A histidine on one of the target's helices marks this binding site, with a phenylalanine and a tryptophan on the strands nearby. The target is a DUF1902 domain-containing protein from Alphaproteobacteria, and the binder is a helical, 93-residue minibinder.

Target sequence: MGSLKSRRKSFTFNERTLEIRVVFDDDAEWTTWVYEDGHRLAAVASIEHETVVEGLTQGNDVIGDLIEASVSDVLAGDVELPPRKVS

Starting binder: SKEERERRDRAVYIMLANMLTPDAQDALAEVKGQFARATTLEEANAIKSATIKKSLAEMTKRDFILHTAALLYLHKVVMKRLRAALGLPDPDN

Co-folded model of the target and the binder:
Amino acid sequence: MGSLKSRRKSFTFNERTLEIRVVFDDDAEWTTWVYEDGHRLAAVASIEHETVVEGLTQGNDVIGDLIEASVSDVLAGDVELPPRKVS
Amino acid sequence: SKEERERRDRAVYIMLANMLTPDAQDALAEVKGQFARATTLEEANAIKSATIKKSLAEMTKRDFILHTAALLYLHKVVMKRLRAALGLPDPDN
């Protein structure tokens, strides 16, 4: 059984291999970040812990939904990424 | 209102505590004792941070989500108590 910090989703965008990772912080927020080759590139979205709890009590995977929405946002070009390093 | 919000928060805390596994209930009871012994704001904040770090590493996804919500309520209560004891303002009014 892994921790929630290990939840990740890899995907391809513009010939780049990217990964959404979720991070929980002491301010009680879950934030999705875009990673490439282990380097953090951009924040995508965040939600409050209370929303995750409400979802859990209703049988919903709010963190999973946030990850999927974040992938969609990147694929739609709504997240500014630094230029890909050439060669 | 403020009073309605506080009553709701306490009711939610009770519900969350009852939903935990026995091991997570024991962990919650332990941190509640730690907060009861805290005498400074810095100590209460350190208890919160250390507990989140430990629970993230050790608990199931379900228990972490529920336990952390209960923890945040306990932290809010102890910070209010300590601020009052120290004559400091409540930032949430």
């Amino acid at each position: 059984m892994g921790s929630l910090k290990s939840r990740r989703k890899s995907f391809t965008f513009n010939e780049r291999t990217l990964e959404i990772r979720v991070v929980f912080d002491d301010d009680a927020e879950w934030t999705t970040w875009v990673y490439e080759d282990g380097h953090r590139l951009a924040a995508v979205a965040s939600i409050e812990h209370e929303t995750v709890v409400e979802g859990l009590t209703q049988g919903n995977d709010v963190i999973g939904d946030l990850i999927e929405a974040s992938v969609s946002d990147v694929l739609a070009g709504d997240v500014e990424l630094p230029p890909r390093k050439v060669s | 209102s403020k009073e309605e919000r506080e009553r709701r928060d306490r009711a939610v805390y009770i519900m969350l505590a009852n939903m935990l596994t026995p091991d997570a209930q024991d962990a919650l009871a332990e941190v509640k004792g730690q907060f009861a012994r805290a005498t400074t704001l810095e100590e209460a904040n350190a208890i919160k941070s250390a507990t989140i770090k430990k629970s993230l590493a050790e608990m199931t996804k379900r228990d972490f989500i529920l336990h952390t919500a209960a923890l945040l309520y306990l932290h809010k209560v102890v910070m209010k108590r300590l601020r009052a004891a120290l004559g400091l303002p409540d930032p949430d009014n």

All structures here are modelled, and their effects on binding are predicted rather than measured. Each candidate makes swaps in the parent, the best binder so far.

## Candidate 1

Leu56Tyr changes a helix 3 residue touching target Lys5, and Phe64Met a helix 4 ring resting against target Leu4, Phe24 and Trp30. The thing to know about this pair is that it greatly weakens the predicted interaction. No reliable pose emerges. Methionine may fill the aromatic patch poorly, or tyrosine may be too bulky.

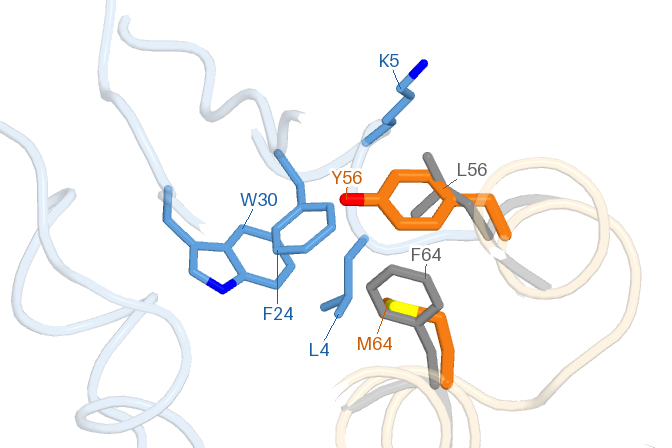
Leu56Tyr and Phe64Met overlaid on the parent's pose near target Leu4, Lys5, Phe24 and Trp30, with old side chains gray, new ones orange and target residues blue. The close-ups each come from a single predicted structure, whose polar contacts are dashed; some don't hold up in repeat predictions, and the text doesn't count them.

## Candidate 2

Lys48Ile and Ser49Asn replace helix 3 residues that hydrogen-bond to target Asp26, the lysine through the aspartate's backbone. Adding them should make binding much weaker. The model cannot place the binder with confidence. Isoleucine's side chain cannot hydrogen-bond, and asparagine may miss serine's geometry.

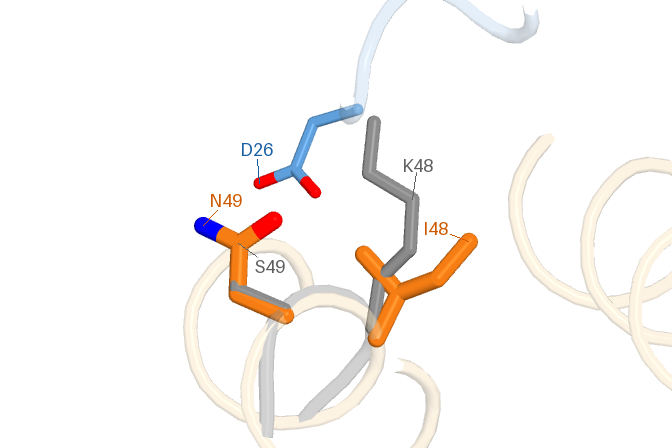
Lys48Ile and Ser49Asn overlaid on the parent's pose beside target Asp26.

## Candidate 3

Ile52Leu alters a helix 3 contact with target Phe24. On helix 4, Ala69Glu and Leu72Met replace residues grazing target His49, along with Val53 and Ala28 respectively. Think of these as a large downgrade to predicted binding. The pose becomes uncertain, perhaps because glutamate crowds a charge against the target helix.

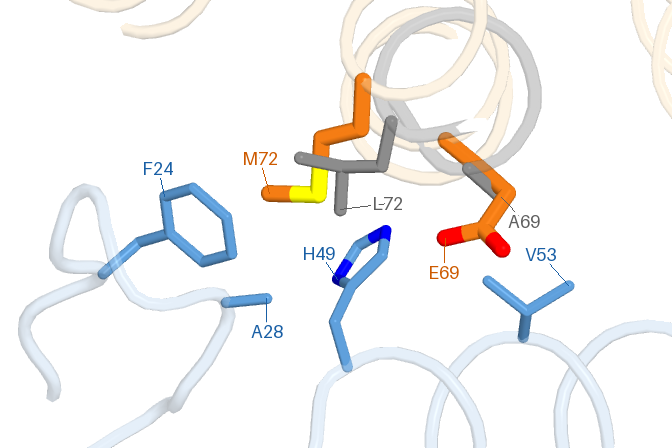
Ala69Glu and Leu72Met with target Phe24, Ala28, His49 and Val53.

## Candidate 4

Leu66Ala shortens a helix 4 residue lying against target Leu56, while Ala69Lys lengthens the one near target His49 and Val53. If these go ahead, the parent is expected to be by far the better binder. No dependable complex appears. Lost hydrophobic contact and crowding are both plausible causes.

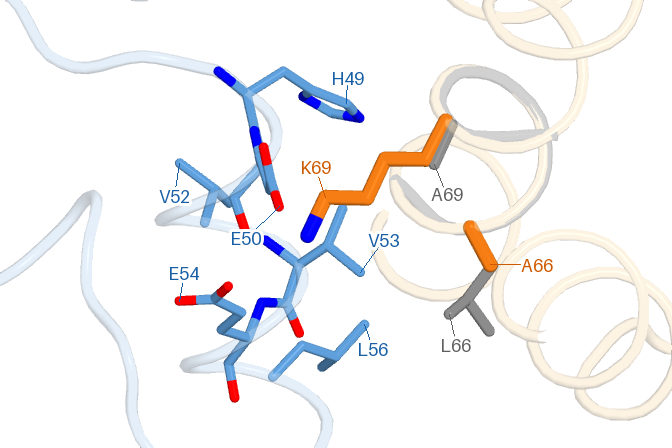
Leu66Ala and Ala69Lys overlaid on the parent's pose near target His49, Val53 and Leu56.

## Candidate 5

Ile52Arg and Phe64Met replace two residues that touch target Phe24. This candidate is probably far looser than the parent, according to the prediction. Its placement is unresolved. Arginine brings charge to a hydrophobic patch, and Phe64Met again removes a ring, so either could be responsible.

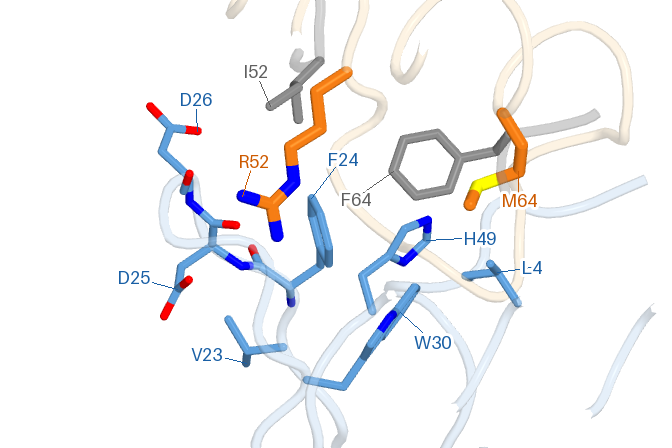
Ile52Arg and Phe64Met overlaid on the parent's pose around target Leu4, Phe24 and Trp30.

## Candidate 6

Met59Phe changes a loop residue with no steady target contact. Lys61Ser, on helix 4, replaces a lysine that touches target Leu4 and forms a salt bridge with target Asp61, but sits near the positive target Arg7. This variant is predicted to be a much stronger binder and becomes the parent.

Ser61 hydrogen-bonds to the backbone of target Gly2, which Phe59 brushes. Ser61 and binder Leu56 both touch target Leu4. Relieving charge repulsion and securing the target's N-terminal loop may outweigh the lost salt bridge.

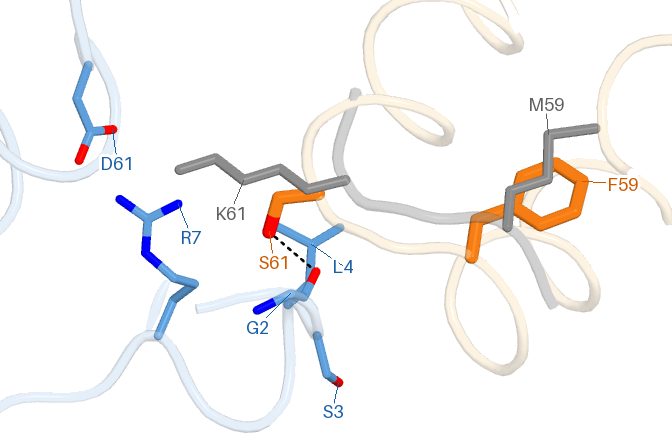
Met59Phe and Lys61Ser with target Gly2, Leu4, Arg7 and Asp61.

## Candidate 7

Phe64Tyr, Ile65Val and Leu72Pro all fall on helix 4. Phe64 meets the target's aromatic patch, Ile65 lies against target His49, Val52, Val53 and Leu56, and Leu72 grazes target Ala28 and His49. Together the swaps sharply weaken the predicted interaction, leaving no trustworthy pose. Proline may break the helix, though an added hydroxyl or a shorter side chain could also hurt.

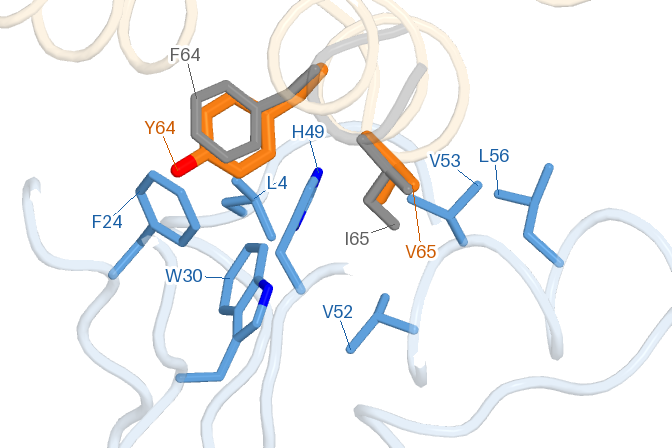
Phe64Tyr and Ile65Val overlaid on the parent's pose near target Phe24, Trp30, His49 and Val53.

## Candidate 8

Ser49Asn revisits the hydrogen bond to target Asp26. On helix 4, Arg62Met and Ala69Pro replace residues touching target Leu56 and Val53 respectively. Adding these should make binding far weaker. The model finds no convincing arrangement. A proline within the contact helix is a likely culprit, but is not tested alone.

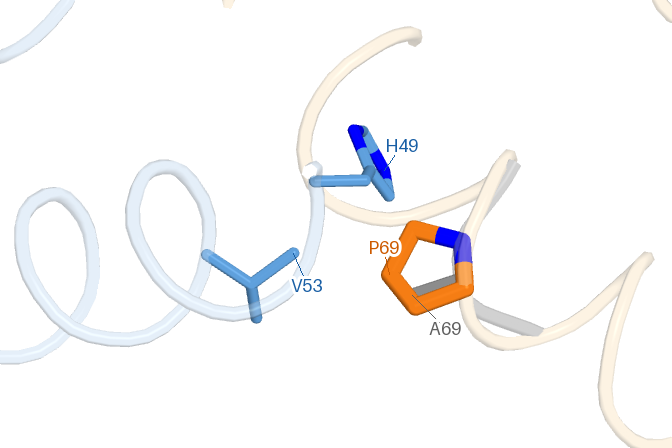
Ala69Pro overlaid on the parent's pose beside target His49 and Val53.

## Candidate 9

Leu56Met changes the helix 3 contact with target Leu4, and Ala69Gly removes the methyl group against target Val53. Think of this pair as an upgrade to predicted binding. Both swaps carry forward.

Met56 reaches target Phe24 as well as Leu4, and Gly69 makes a backbone hydrogen bond to target His49. On helix 1, binder Leu16 and Met19 now meet target Val53 and Thr57. Glycine may let the helices settle closer while flexible methionine extends the hydrophobic contact.

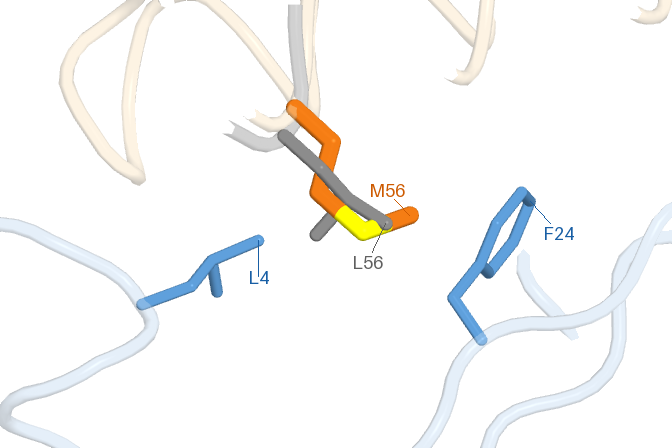
Leu56Met with target Leu4 and Phe24.

## Candidate 10

Ser49His, Ile52Asn and Gly69Arg replace the partners of target Asp26, Phe24 and His49 respectively. If they go ahead, the parent is expected to bind much better.

The new histidine still hydrogen-bonds to target Asp26, but Asn52 only skims target Phe24. Arg69 touches target Val53 and loses the backbone bond. Binder Met19 and Ser61 also lose contacts, suggesting a shift across the interface.

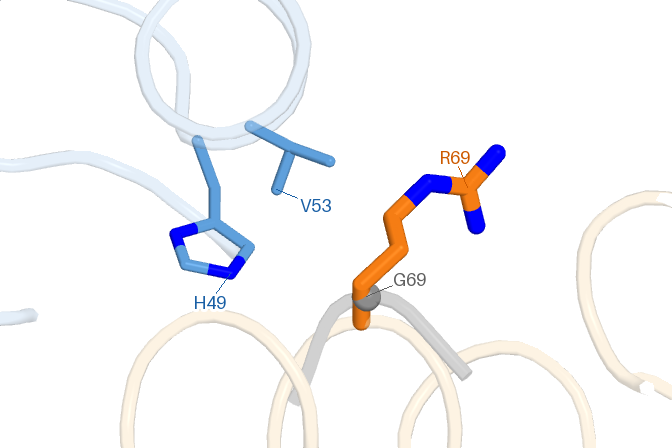
Gly69Arg with target His49 and Val53.

## Candidate 11

Leu41Lys and Ala50Lys change helix 3 residues without steady target contacts, and Thr60Asn a loop residue brushing target Met1 and Gly2. The predicted binding is probably indistinguishable from the parent's, and the parent stays. Neither lysine engages the target, and Asn60 merely brushes the same residues.

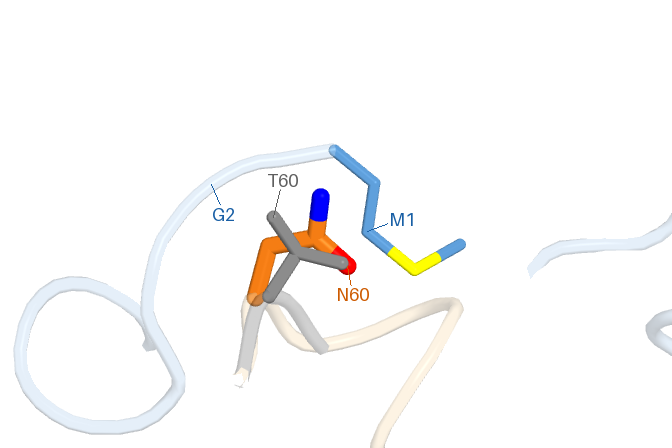
Thr60Asn with target Met1 and Gly2.

## Candidate 12

Leu16Val shortens a helix 1 contact with target Val53, and Ser49His changes the partner of target Asp26. Ser61Gly replaces a residue hydrogen-bonded to the backbone of target Gly2 and Leu4. This variant is predicted to be a weaker binder than the parent.

Val16 and Gly61 make only glancing contact. Binder His49 touches target Asp26 without a hydrogen bond, and binder Lys48 loses its bond there too. The missing polar anchors probably contribute.

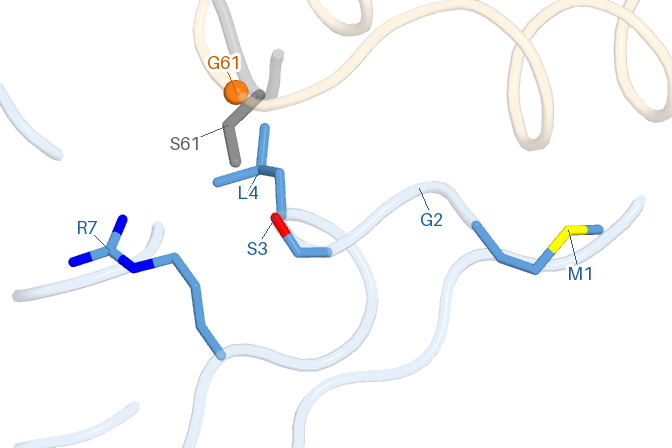
Ser61Gly with target Met1, Gly2, Leu4 and Arg7.

## Candidate 13

Val12Lys on helix 1 and Ala57Lys on helix 3 change residues with no steady target contact. Ser61Glu replaces the serine bonded to the target's N-terminal loop. These swaps strengthen the predicted interaction, and all carry forward.

Lys12 forms a salt bridge with target Glu50, while Lys57 stays unengaged. Glu61 gives up serine's hydrogen bonds but pairs with target Arg7 and touches target Leu4. The new charge pairs probably outweigh repulsion from nearby target Asp61.

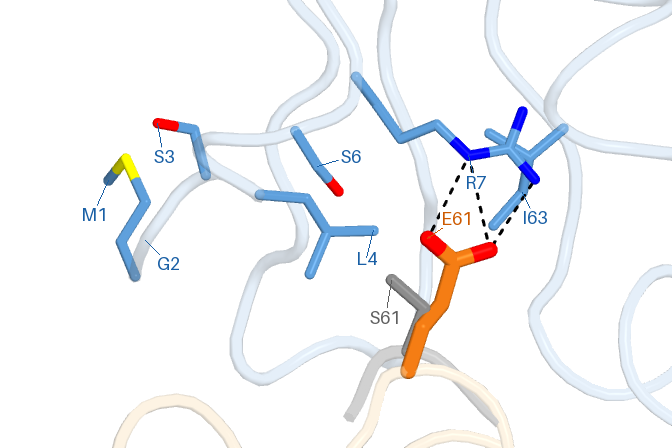
Ser61Glu with target Gly2, Leu4 and Arg7.

## Candidate 14

Thr60Asn changes a loop residue now without steady contact, and Thr68Val a helix 4 residue against target Phe24 and His49. Adding them should make binding about the same, so the parent stays. Asn60 grazes target Gly2. Valine, similar in shape to threonine, keeps both contacts, suggesting that the hydroxyl is dispensable.

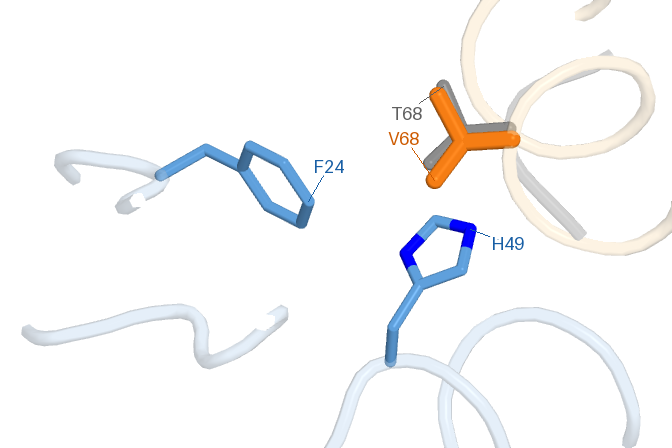
Thr68Val with target Phe24 and His49.

## Candidate 15

Phe35Leu changes a helix 2 residue outside the interface, and Thr68Val again alters the contact with target Phe24 and His49. Think of these as neutral for predicted binding. Neither is kept. Val68 preserves its contacts and binder Ile65 reaches target Trp30, without evident benefit.

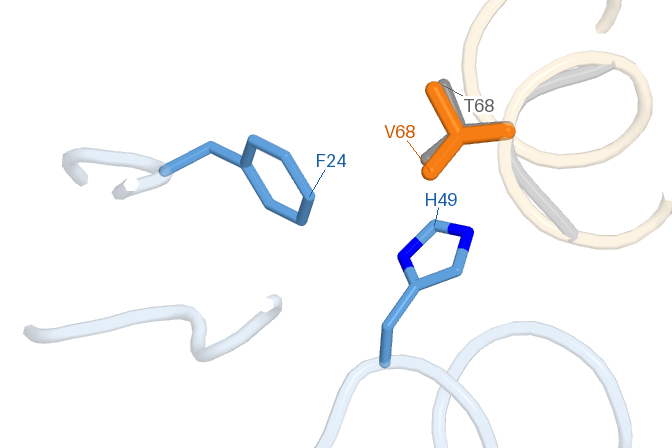
Thr68Val beside target Phe24 and His49.

## Candidate 16

Gln25Arg on helix 2 and Phe59Met in the loop replace residues lacking steady target contacts. If they go ahead, the parent is expected to be matched, so it stays. Neither new residue engages the target. Since restoring Met59 appears harmless here, candidate 6 probably owes its gain mainly to Lys61Ser.

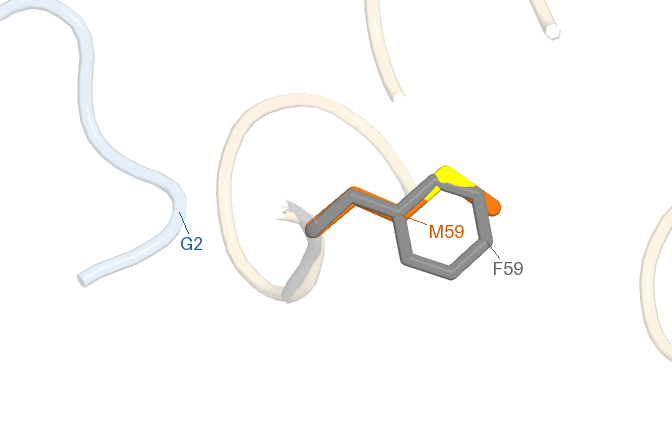
Phe59Met near target Gly2.

## Candidate 17

Ile65Lys replaces the side chain against target His49, Val52, Val53 and Leu56, and Gly69Ala changes the residue whose backbone bonds to target His49. In the model, this candidate is probably far looser than the parent.

Lys65 loses target Val53 and puts positive charge near target Arg7. Ala69 loses the backbone bond, and binder Leu16 and Leu72 lose contacts. Earlier parents tolerate Ala69, so lysine is the stronger suspect.

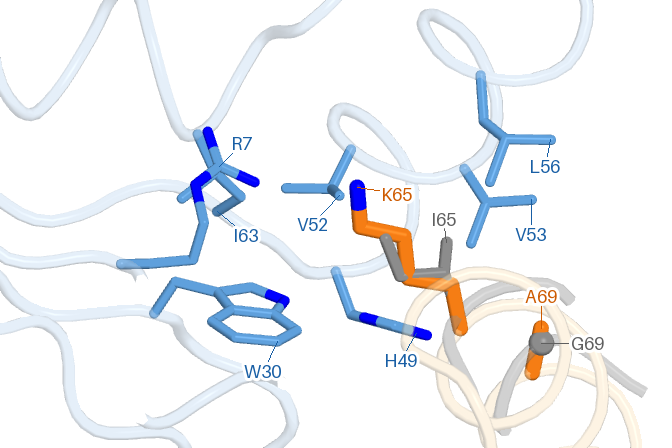
Ile65Lys and Gly69Ala with target Arg7, His49, Val52, Val53 and Leu56.

## What the target wants

The best design is candidate 13, with a confidently modelled interface and much stronger predicted binding than the start. It carries Val12Lys, Leu56Met, Ala57Lys, Met59Phe, Lys61Glu and Ala69Gly.

Final binder: SKEERERRDRAKYIMLANMLTPDAQDALAEVKGQFARATTLEEANAIKSATIKKSMKEFTERDFILHTGALLYLHKVVMKRLRAALGLPDPDN

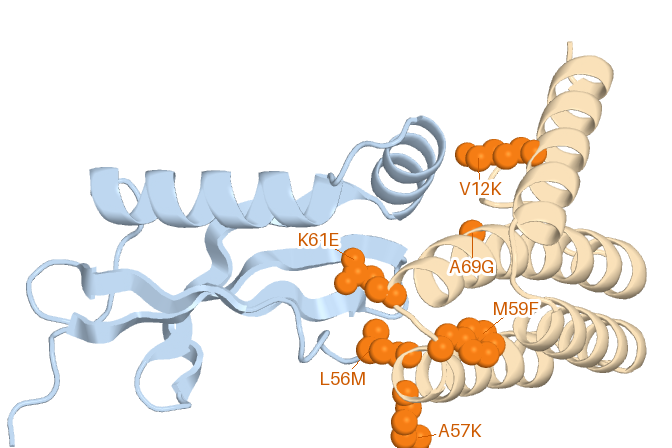
The final complex, with the target pale blue, the binder pale orange and side chains that differ from the start as orange spheres.

The predictions favor a hydrophobic center. Binder Ile52, Met56 and Phe64 cover target Phe24, with Phe64 also meeting target Trp30. Binder Ile65 and Leu66 lie along the target helix, supported by Leu16, Met19 and Leu72. Position 68 accepts threonine or valine, and position 69 appears to need a small residue, preferably glycine, beside target His49.

Around that center, the predictions favor binder Lys48 and Ser49 hydrogen-bonding to target Asp26, Lys12 opposite target Glu50, and Glu61 opposite target Arg7. Because the swaps come in groups, these individual preferences remain inferences. The features to avoid are positive charge near target Arg7, polar side chains at binder positions 52 and 65, loss of the Phe64 ring, bulk at position 69 and proline in helix 4.